A phenylalanine on a surface loop, flanked by proline and valine, lay at the centre of our site on TsaE, a bacterial protein involved in making the tRNA modification threonylcarbamoyladenosine. The binder was a nanobody.

The target sequence: MREYTLSQLEEAALQWWRELPRGAVVWLTGDLGTGKTTLVQAFTRAANATPATSPSFALVHEYASPEGPLIHVDCYRLRRPEEALDLDLPELGRRARLLFIEWPERAVPFVPAPDLHLKLFYGSSPDRRRIEGSR

The starting nanobody: QVQLVESGGGVVQPGRSLRLSCAASGFTSNILSMGWYRQAPGKQRELVARIIIVVNRINYADSVKGRFTISRDNSKNTMYLQMNSLKPEDTAVYYCAAYVMETRRRLSLHWGQGTQVTVSS

A model of the two together, with the target as the first chain:
């Protein structure tokens, strides 16, 4: 488990981006405000990705990159786990360069297990975060 | 090889009943959900009813509650949709679907070929 400033988060995301294979699933867990969405944005910058329109699902955000789409699914607002069945996760996972699942515990068992699980915690100061990574 | 084969569609008058069957083959014991979807001409495919096997729950679309009943016979590996009090609005191609955890990290959604239901006077 390491503690990160925002600039160190950018470096970490770049390293994870380089290490993760095509189609890898990244789980993002942690309390509200710990920076899960901020971490996804760091990955999009590492990938040179830009937002793409995704009008079909409000919970799904897609980013176009030269190596394929980064797809971010935010499960926070799911009322029941089976609502994940309506997101067509198999299709998203098949075409994604990386698939990020934020709040995956809200959607178990209808989400794939991760290739990388990043658990975020508040750090020693307001501008720092602790991140536990597991494979 | 995973296959879903629908049967039981047809042309019926309003107020009548039909029973759809979906025979599943080639599946392992890791099916998470099975269900029925329908698509009318010019419309998006919509959920009709599903059995969420892992949590033993059934969902129905509001438009079919009280009229349609989904059930499953594990011994025959077959899912049914009993459609009572049929309306012209129920006219559509009906598809069987299975949501499967193929591996710990890979999900899949399998579809049948569809069976036509036409409700007209």
């Amino acid at each position: 488990m390491r503690e990160y400033t925002l600039s160190q988060l950018e470096e970490a995301a770049l390293q994870w981006w380089r290490e993760l294979p095509r189609g890898a699933v990244v789980w993002l867990t942690g309390d509200l405000g710990t920076g899960k969405t901020t971490l996804v944005q760091a990955f999009t910058r590492a990938a040179n990705a830009t937002p793409a329109t995704s009008p079909s699902f409000a919970l799904v955000h897609e980013y176009a990159s030269p190596e394929g789409p980064l797809i971010h699914v935010d499960c926070y607002r799911l009322r029941r786990p089976e609502e994940a069945l309506d997101l067509d996760l198999p299709e998203l996972g098949r075409r994604a360069r990386l698939l990020f699942i934020e709040w995956p515990e809200r959607a178990v068992p209808f989400v794939p297990a991760p290739d990388l699980h990043l658990k975020l915690f508040y750090g020693s100061s307001p501008d720092r975060r602790r991140i536990e990574g597991s494979r | 090889q995973v296959q879903l084969v629908e049967s039981g569609g047809g042309v019926v008058q309003p107020g009548r009943s039909l029973r759809l069957s979906c025979a599943a083959s080639g599946f392992t014991s890791n099916i998470l959900s099975m269900g029925w979807y329908r698509q009318a001409p010019g419309k998006q495919r919509e959920l009709v009813a599903r059995i969420i096997i892992v949590v033993n729950r059934i969902n129905y679309a509001d438009s079919v509650k009280g009229r349609f009943t989904i059930s499953r016979d594990n011994s025959k590996n077959t899912m049914y949709l009993q459609m009572n009090s049929l309306k012209p609005e129920d006219t559509a191609v009906y598809y069987c679907a299975a949501y499967v955890m193929e591996t710990r990290r890979r999900l899949s959604l399998h579809w049948g070929q569809g069976t036509q239901v036409t409700v007209s006077s």

Every structure and every effect on binding here came from a computer model's assessment of the interface, and none was measured. Residues are numbered sequentially along each chain.

At the start, the binder's Leu32 in CDR1 and Ile52 and Val54 in CDR2 gathered around that phenylalanine, Phe110. Also in CDR2, Arg50 and Arg57 formed salt bridges with the target's helical Asp86 and Glu82, respectively. CDR3 reached from the target's Leu85 and Pro90 along the loop to Asp115.

## Candidate 1

With leucine 32 to lysine and arginine 50 to lysine, affinity was predicted to fall sharply. Leu32 had rested on the target's Phe110, while Arg50 had lain against Leu85 and paired with Asp86. The variant could not be placed reliably. A charge beside the aromatic ring or a shorter reach toward the aspartate could each have been responsible.

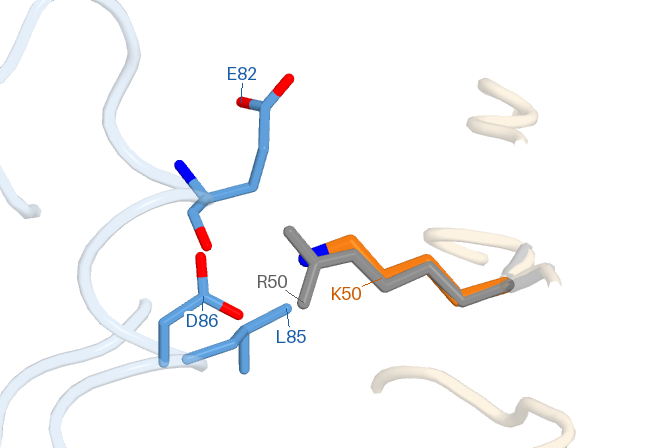
Arginine 50 to lysine, overlaid on the earlier pose, with the old side chain gray, the new one orange and the target's Glu82, Leu85 and Asp86 blue. These views use one predicted model apiece and draw its polar contacts as dashes; a bond that most other predictions lack is treated as absent in the text.

## Candidate 2

The computed verdict on valine 55 to leucine was better binding. In CDR2, Val55 had made no lasting contact, whereas leucine reached the target's Phe110. One more carbon apparently extended the hydrophobic cover over the ring, outweighing the packing lost between the binder's Arg57 and the target's Arg80. This candidate became the incumbent, the design on which further mutations were made.

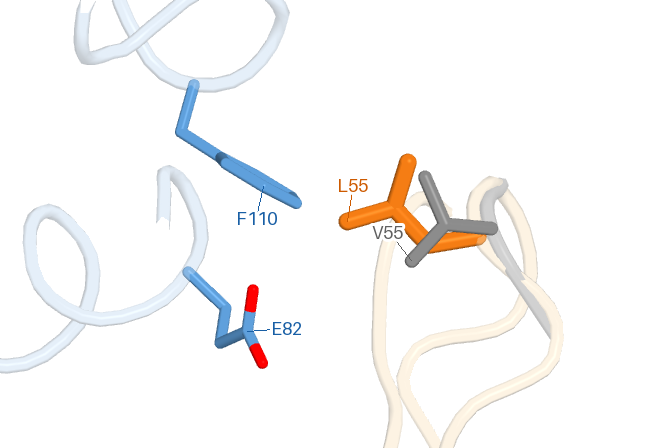
Valine 55 to leucine, with the target's Glu82 and Phe110.

## Candidate 3

Where arginine 50 to histidine and tyrosine 99 to methionine were combined, predicted affinity dropped far below the incumbent's. In CDR3, Tyr99 had sat against the target's Leu85 and Pro90 and hydrogen-bonded to the Phe110 backbone. No dependable complex emerged. Methionine lacks that ring, and a short, mostly neutral histidine was unlikely to keep Arg50's salt bridge.

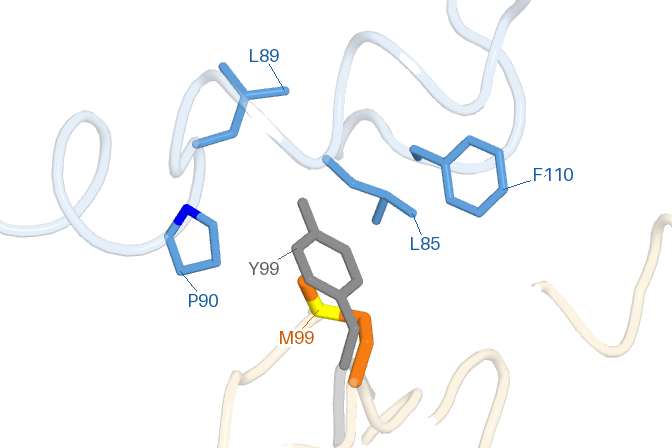
Tyrosine 99 to methionine, overlaid on the earlier pose, with the target's Leu85, Pro90 and Phe110.

## Candidate 4

Modelling suggested that, upon mutating tyrosine 99 to serine and serine 108 to tyrosine, the binder lost much of its affinity. Its placement became uncertain. Serine was probably too small to cover the target's Leu85 and Pro90, and a ring at CDR3 position 108, which had only grazed Pro90, did not compensate.

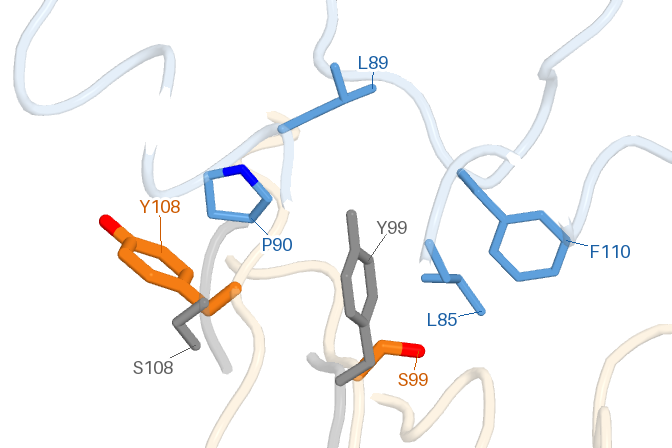
Tyrosine 99 to serine and serine 108 to tyrosine, with the target's Leu85, Pro90 and Phe110.

## Candidate 5

As a variant of the incumbent, leucine 55 to glutamine with serine 108 to glutamine was a far weaker predicted binder. Gln55 still met the target's Phe110, and Gln108 brushed Pro90 and Arg94. Elsewhere, the binder's Val54 left the target's Pro109, and Tyr99 and Arg104 lost their hydrogen bonds to the target's backbone. A polar amide in the hydrophobic cluster may have unsettled the fit, though neither mutation was tested alone.

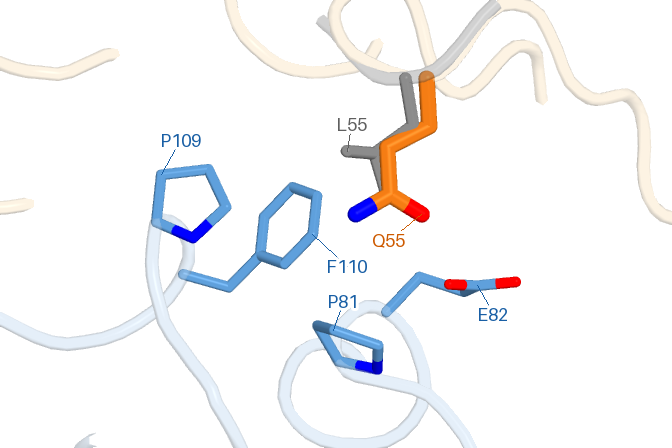
Leucine 55 to glutamine, with the target's Pro81, Glu82, Pro109 and Phe110.

## Candidate 6

Our model estimated that arginine 105 to tryptophan greatly diminished binding. This CDR3 arginine had leaned on the target's Ala113, hydrogen-bonded to the Pro114 backbone and formed a salt bridge with Asp115. With tryptophan, no convincing arrangement was found, suggesting that bulk could not replace a flexible, positively charged hydrogen-bond donor.

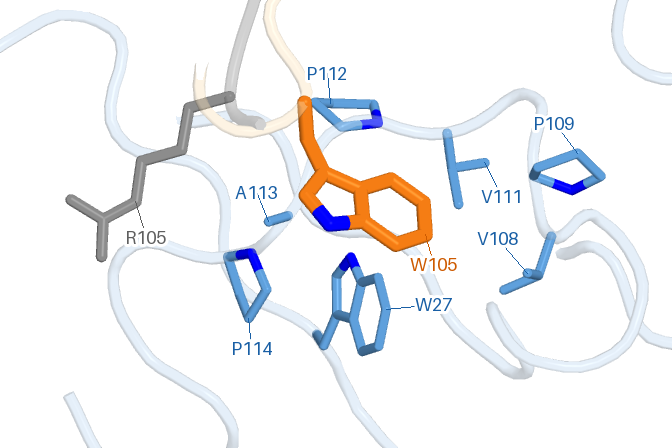
Arginine 105 to tryptophan, overlaid on the earlier pose, with target residues including Pro112, Ala113 and Pro114.

## Candidate 7

With serine 33 to alanine and tyrosine 99 to phenylalanine, affinity was expected to stay about level. CDR1 position 33 skimmed the target's Leu85 either way. Phe99 kept Leu85 but gave up Pro90 and the hydrogen bond to Phe110. The binder's Leu107 shifted from the target's Val111 and Pro112 to Pro90, and its Val54 lost Pro109. The ring at 99 thus seemed more important than the hydroxyl. The incumbent stayed.

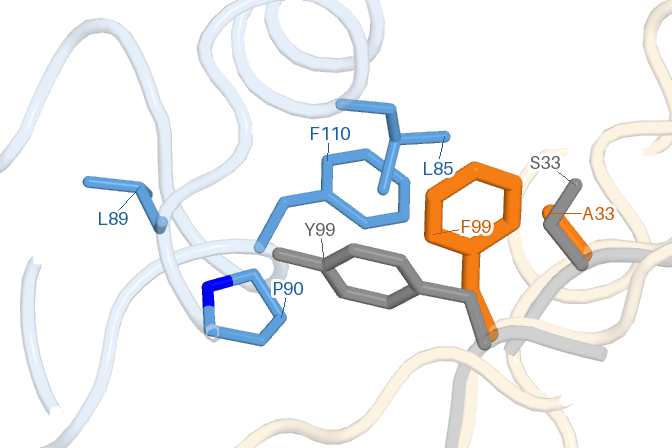
Tyrosine 99 to phenylalanine and serine 33 to alanine, with the target's Leu85, Pro90 and Phe110.

## Candidate 8

For methionine 101 to arginine with arginine 104 to proline, both in CDR3, the prediction was tighter binding. Met101 had hardly reached the target's Pro109 and Val111, but Arg101 hydrogen-bonded to both backbones. Pro104 kept the main-chain hydrogen bond with the target's Ala113 and may have stiffened the loop. The binder's Tyr99 also gained packing against Phe110. Both mutations were carried forward.

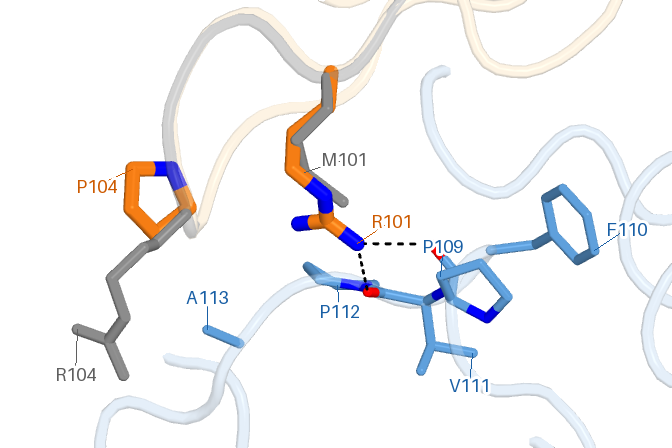
Methionine 101 to arginine and arginine 104 to proline, with the target's Pro109 through Ala113.

## Candidate 9

Where serine 33 to glutamate accompanied tyrosine 99 to tryptophan, modelled affinity plunged. Both original residues had been next to the target's Leu85, and the variant had no trustworthy binding geometry. Tryptophan may have been too large, or glutamate unwelcome beside a leucine on an already acidic surface.

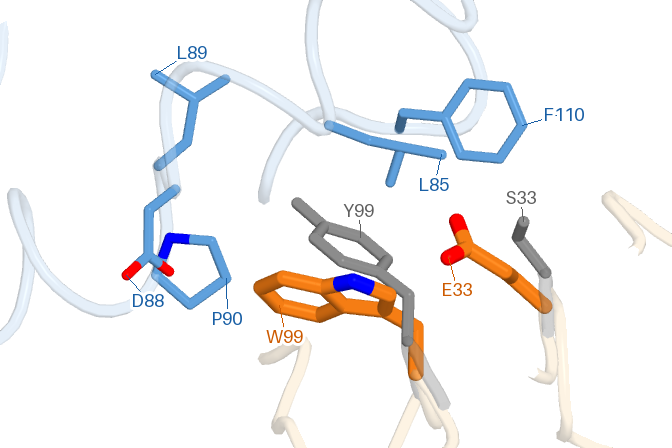
Tyrosine 99 to tryptophan and serine 33 to glutamate, with the target's Leu85, Asp88, Pro90 and Phe110.

## Candidate 10

Modelling indicated that arginine 50 to glycine with leucine 55 to tyrosine cost a great deal of affinity. Glycine had no side chain to replace Arg50's contacts with the target's Leu85, Asp86 and Glu82 backbone. Tyrosine might also have crowded Phe110, but without a reliable structure that remained conjecture.

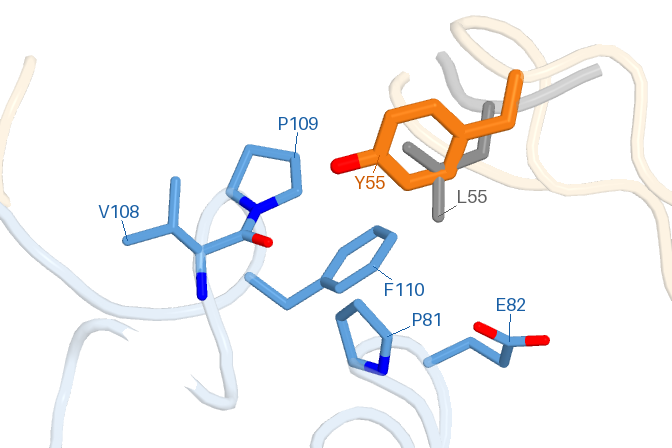
Leucine 55 to tyrosine, overlaid on the earlier pose, with the target's Pro81, Pro109 and Phe110.

## Candidate 11

Against the incumbent, arginine 50 to tyrosine with serine 108 to valine made a much poorer predicted binder. The model settled on no clear complex. Ser108 had been marginal to the interface, so losing Arg50's charge pairing with the target's Asp86 seemed the likelier cause.

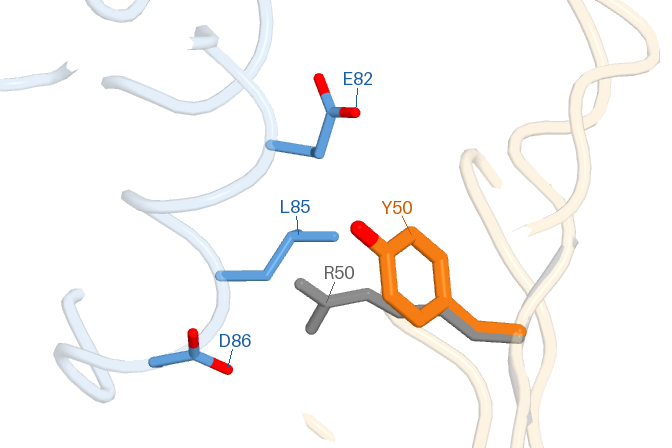
Arginine 50 to tyrosine, overlaid on the earlier pose, with the target's Glu82, Leu85 and Asp86.

## Candidate 12

Our model estimated that leucine 55 to phenylalanine with arginine 105 to aspartate reduced binding. Phe55 kept the target's Phe110 and added Pro81 and Pro109. Asp105, however, lost the arginine's contacts and put a negative charge near the target's Asp115, which plausibly outweighed any benefit from the extra packing.

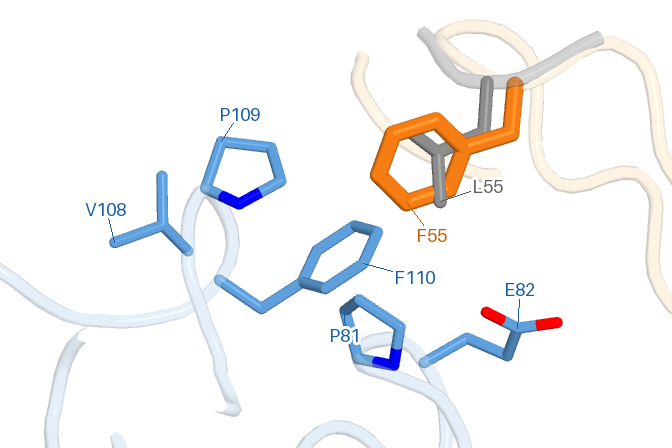
Leucine 55 to phenylalanine, with the target's Pro81, Pro109 and Phe110.

## Candidate 13

With arginine 101 to leucine, affinity was predicted to decrease. The hydrogen bonds to the target's Pro109 and Val111 disappeared, and leucine found no stable contact in exchange. This single mutation supported a role for Arg101 itself, probably because exposed backbone carbonyls suit a long hydrogen-bond donor.

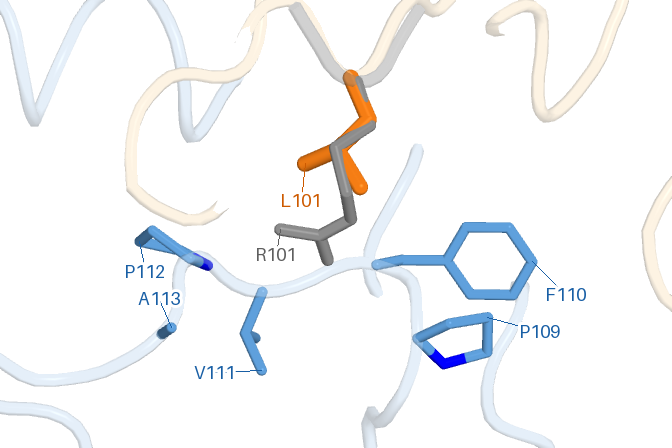
Arginine 101 to leucine, with the target's Pro109 through Ala113.

## Candidate 14

The computed verdict on arginine 105 to phenylalanine was far worse binding. Like tryptophan, phenylalanine offered no charge for the target's Asp115 and left the binder's position unresolved. The contacts did not explain why both rings fared worse than the candidate carrying aspartate, although that one also had Phe55.

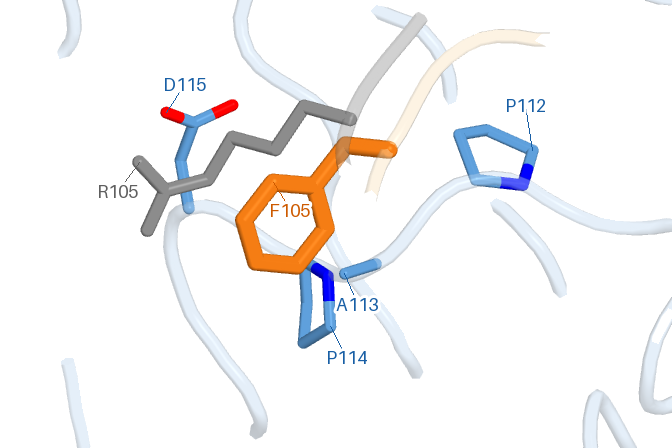
Arginine 105 to phenylalanine, overlaid on the earlier pose, with the target's Pro112 through Asp115.

## Candidate 15

Where leucine 107 to methionine and leucine 109 to phenylalanine were made in CDR3, predicted affinity climbed. Met107 preserved the packing against the target's Val111 and Pro112. The binder's Leu109 had only brushed Asp88 and Pro90, whereas Phe109 settled against the target's Leu85 and Pro90. Fuller coverage of that hydrophobic patch was a plausible explanation, though the two mutations were not separated. Both entered the incumbent.

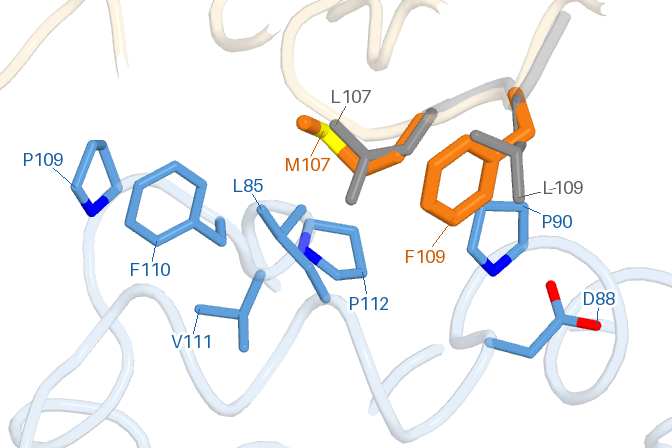
Leucine 107 to methionine and leucine 109 to phenylalanine, with the target's Leu85, Pro90, Val111 and Pro112.

## Candidate 16

Modelling suggested that, upon mutating arginine 57 to lysine and arginine 101 to valine, the binder suffered a large loss of affinity. No credible complex remained. Valine could not supply Arg101's hydrogen bonds, and lysine, though still positive, may not have reproduced Arg57's packing and salt bridge with the target's Glu82.

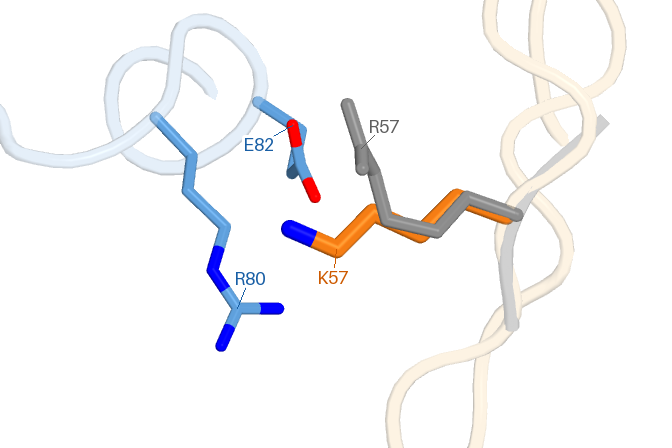
Arginine 57 to lysine, overlaid on the earlier pose, with the target's Arg80 and Glu82.

## What the target asked of a binder

Candidate 15 was the best overall, with a confidently modelled interface and far better predicted binding than the start. It carried Leu55, Arg101, Pro104, Met107 and Phe109.

Its sequence: QVQLVESGGGVVQPGRSLRLSCAASGFTSNILSMGWYRQAPGKQRELVARIIIVLNRINYADSVKGRFTISRDNSKNTMYLQMNSLKPEDTAVYYCAAYVRETPRRMSFHWGQGTQVTVSS

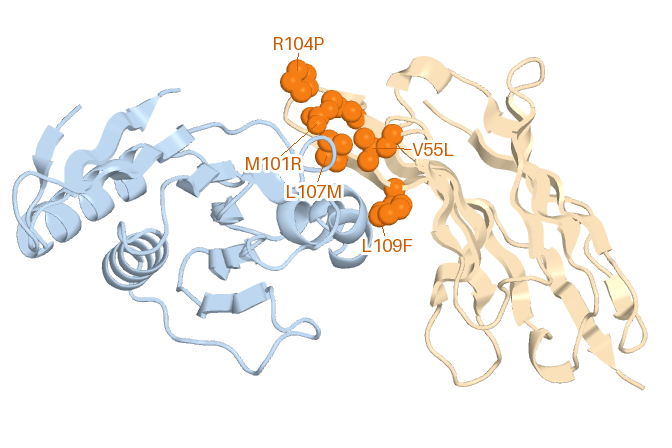
The final complex, with the target pale blue, the binder pale orange and side chains that differ from the start as orange spheres.

The predictions favored a hydrophobic centre. The binder's Leu32, Ile52, Val54 and Leu55 surrounded the target's Phe110, aromatic rings at binder positions 99 and 109 covered Leu85 and Pro90, and Met107 lay on Val111 and Pro112. Along the target's loop backbone, they favored a long donor at binder position 101, while the main-chain hydrogen bond at 104 tolerated proline.

Around that centre, they favored arginines at binder positions 50, 57 and 105, facing the target's Asp86, Glu82 and Asp115. The evidence was most direct for 105, since the other two changed only alongside other mutations. The predictions argued against trading away these arginines or Arg101 and, from paired mutations only, against polar side chains at 32 and 55 or straying from tyrosine or phenylalanine at 99.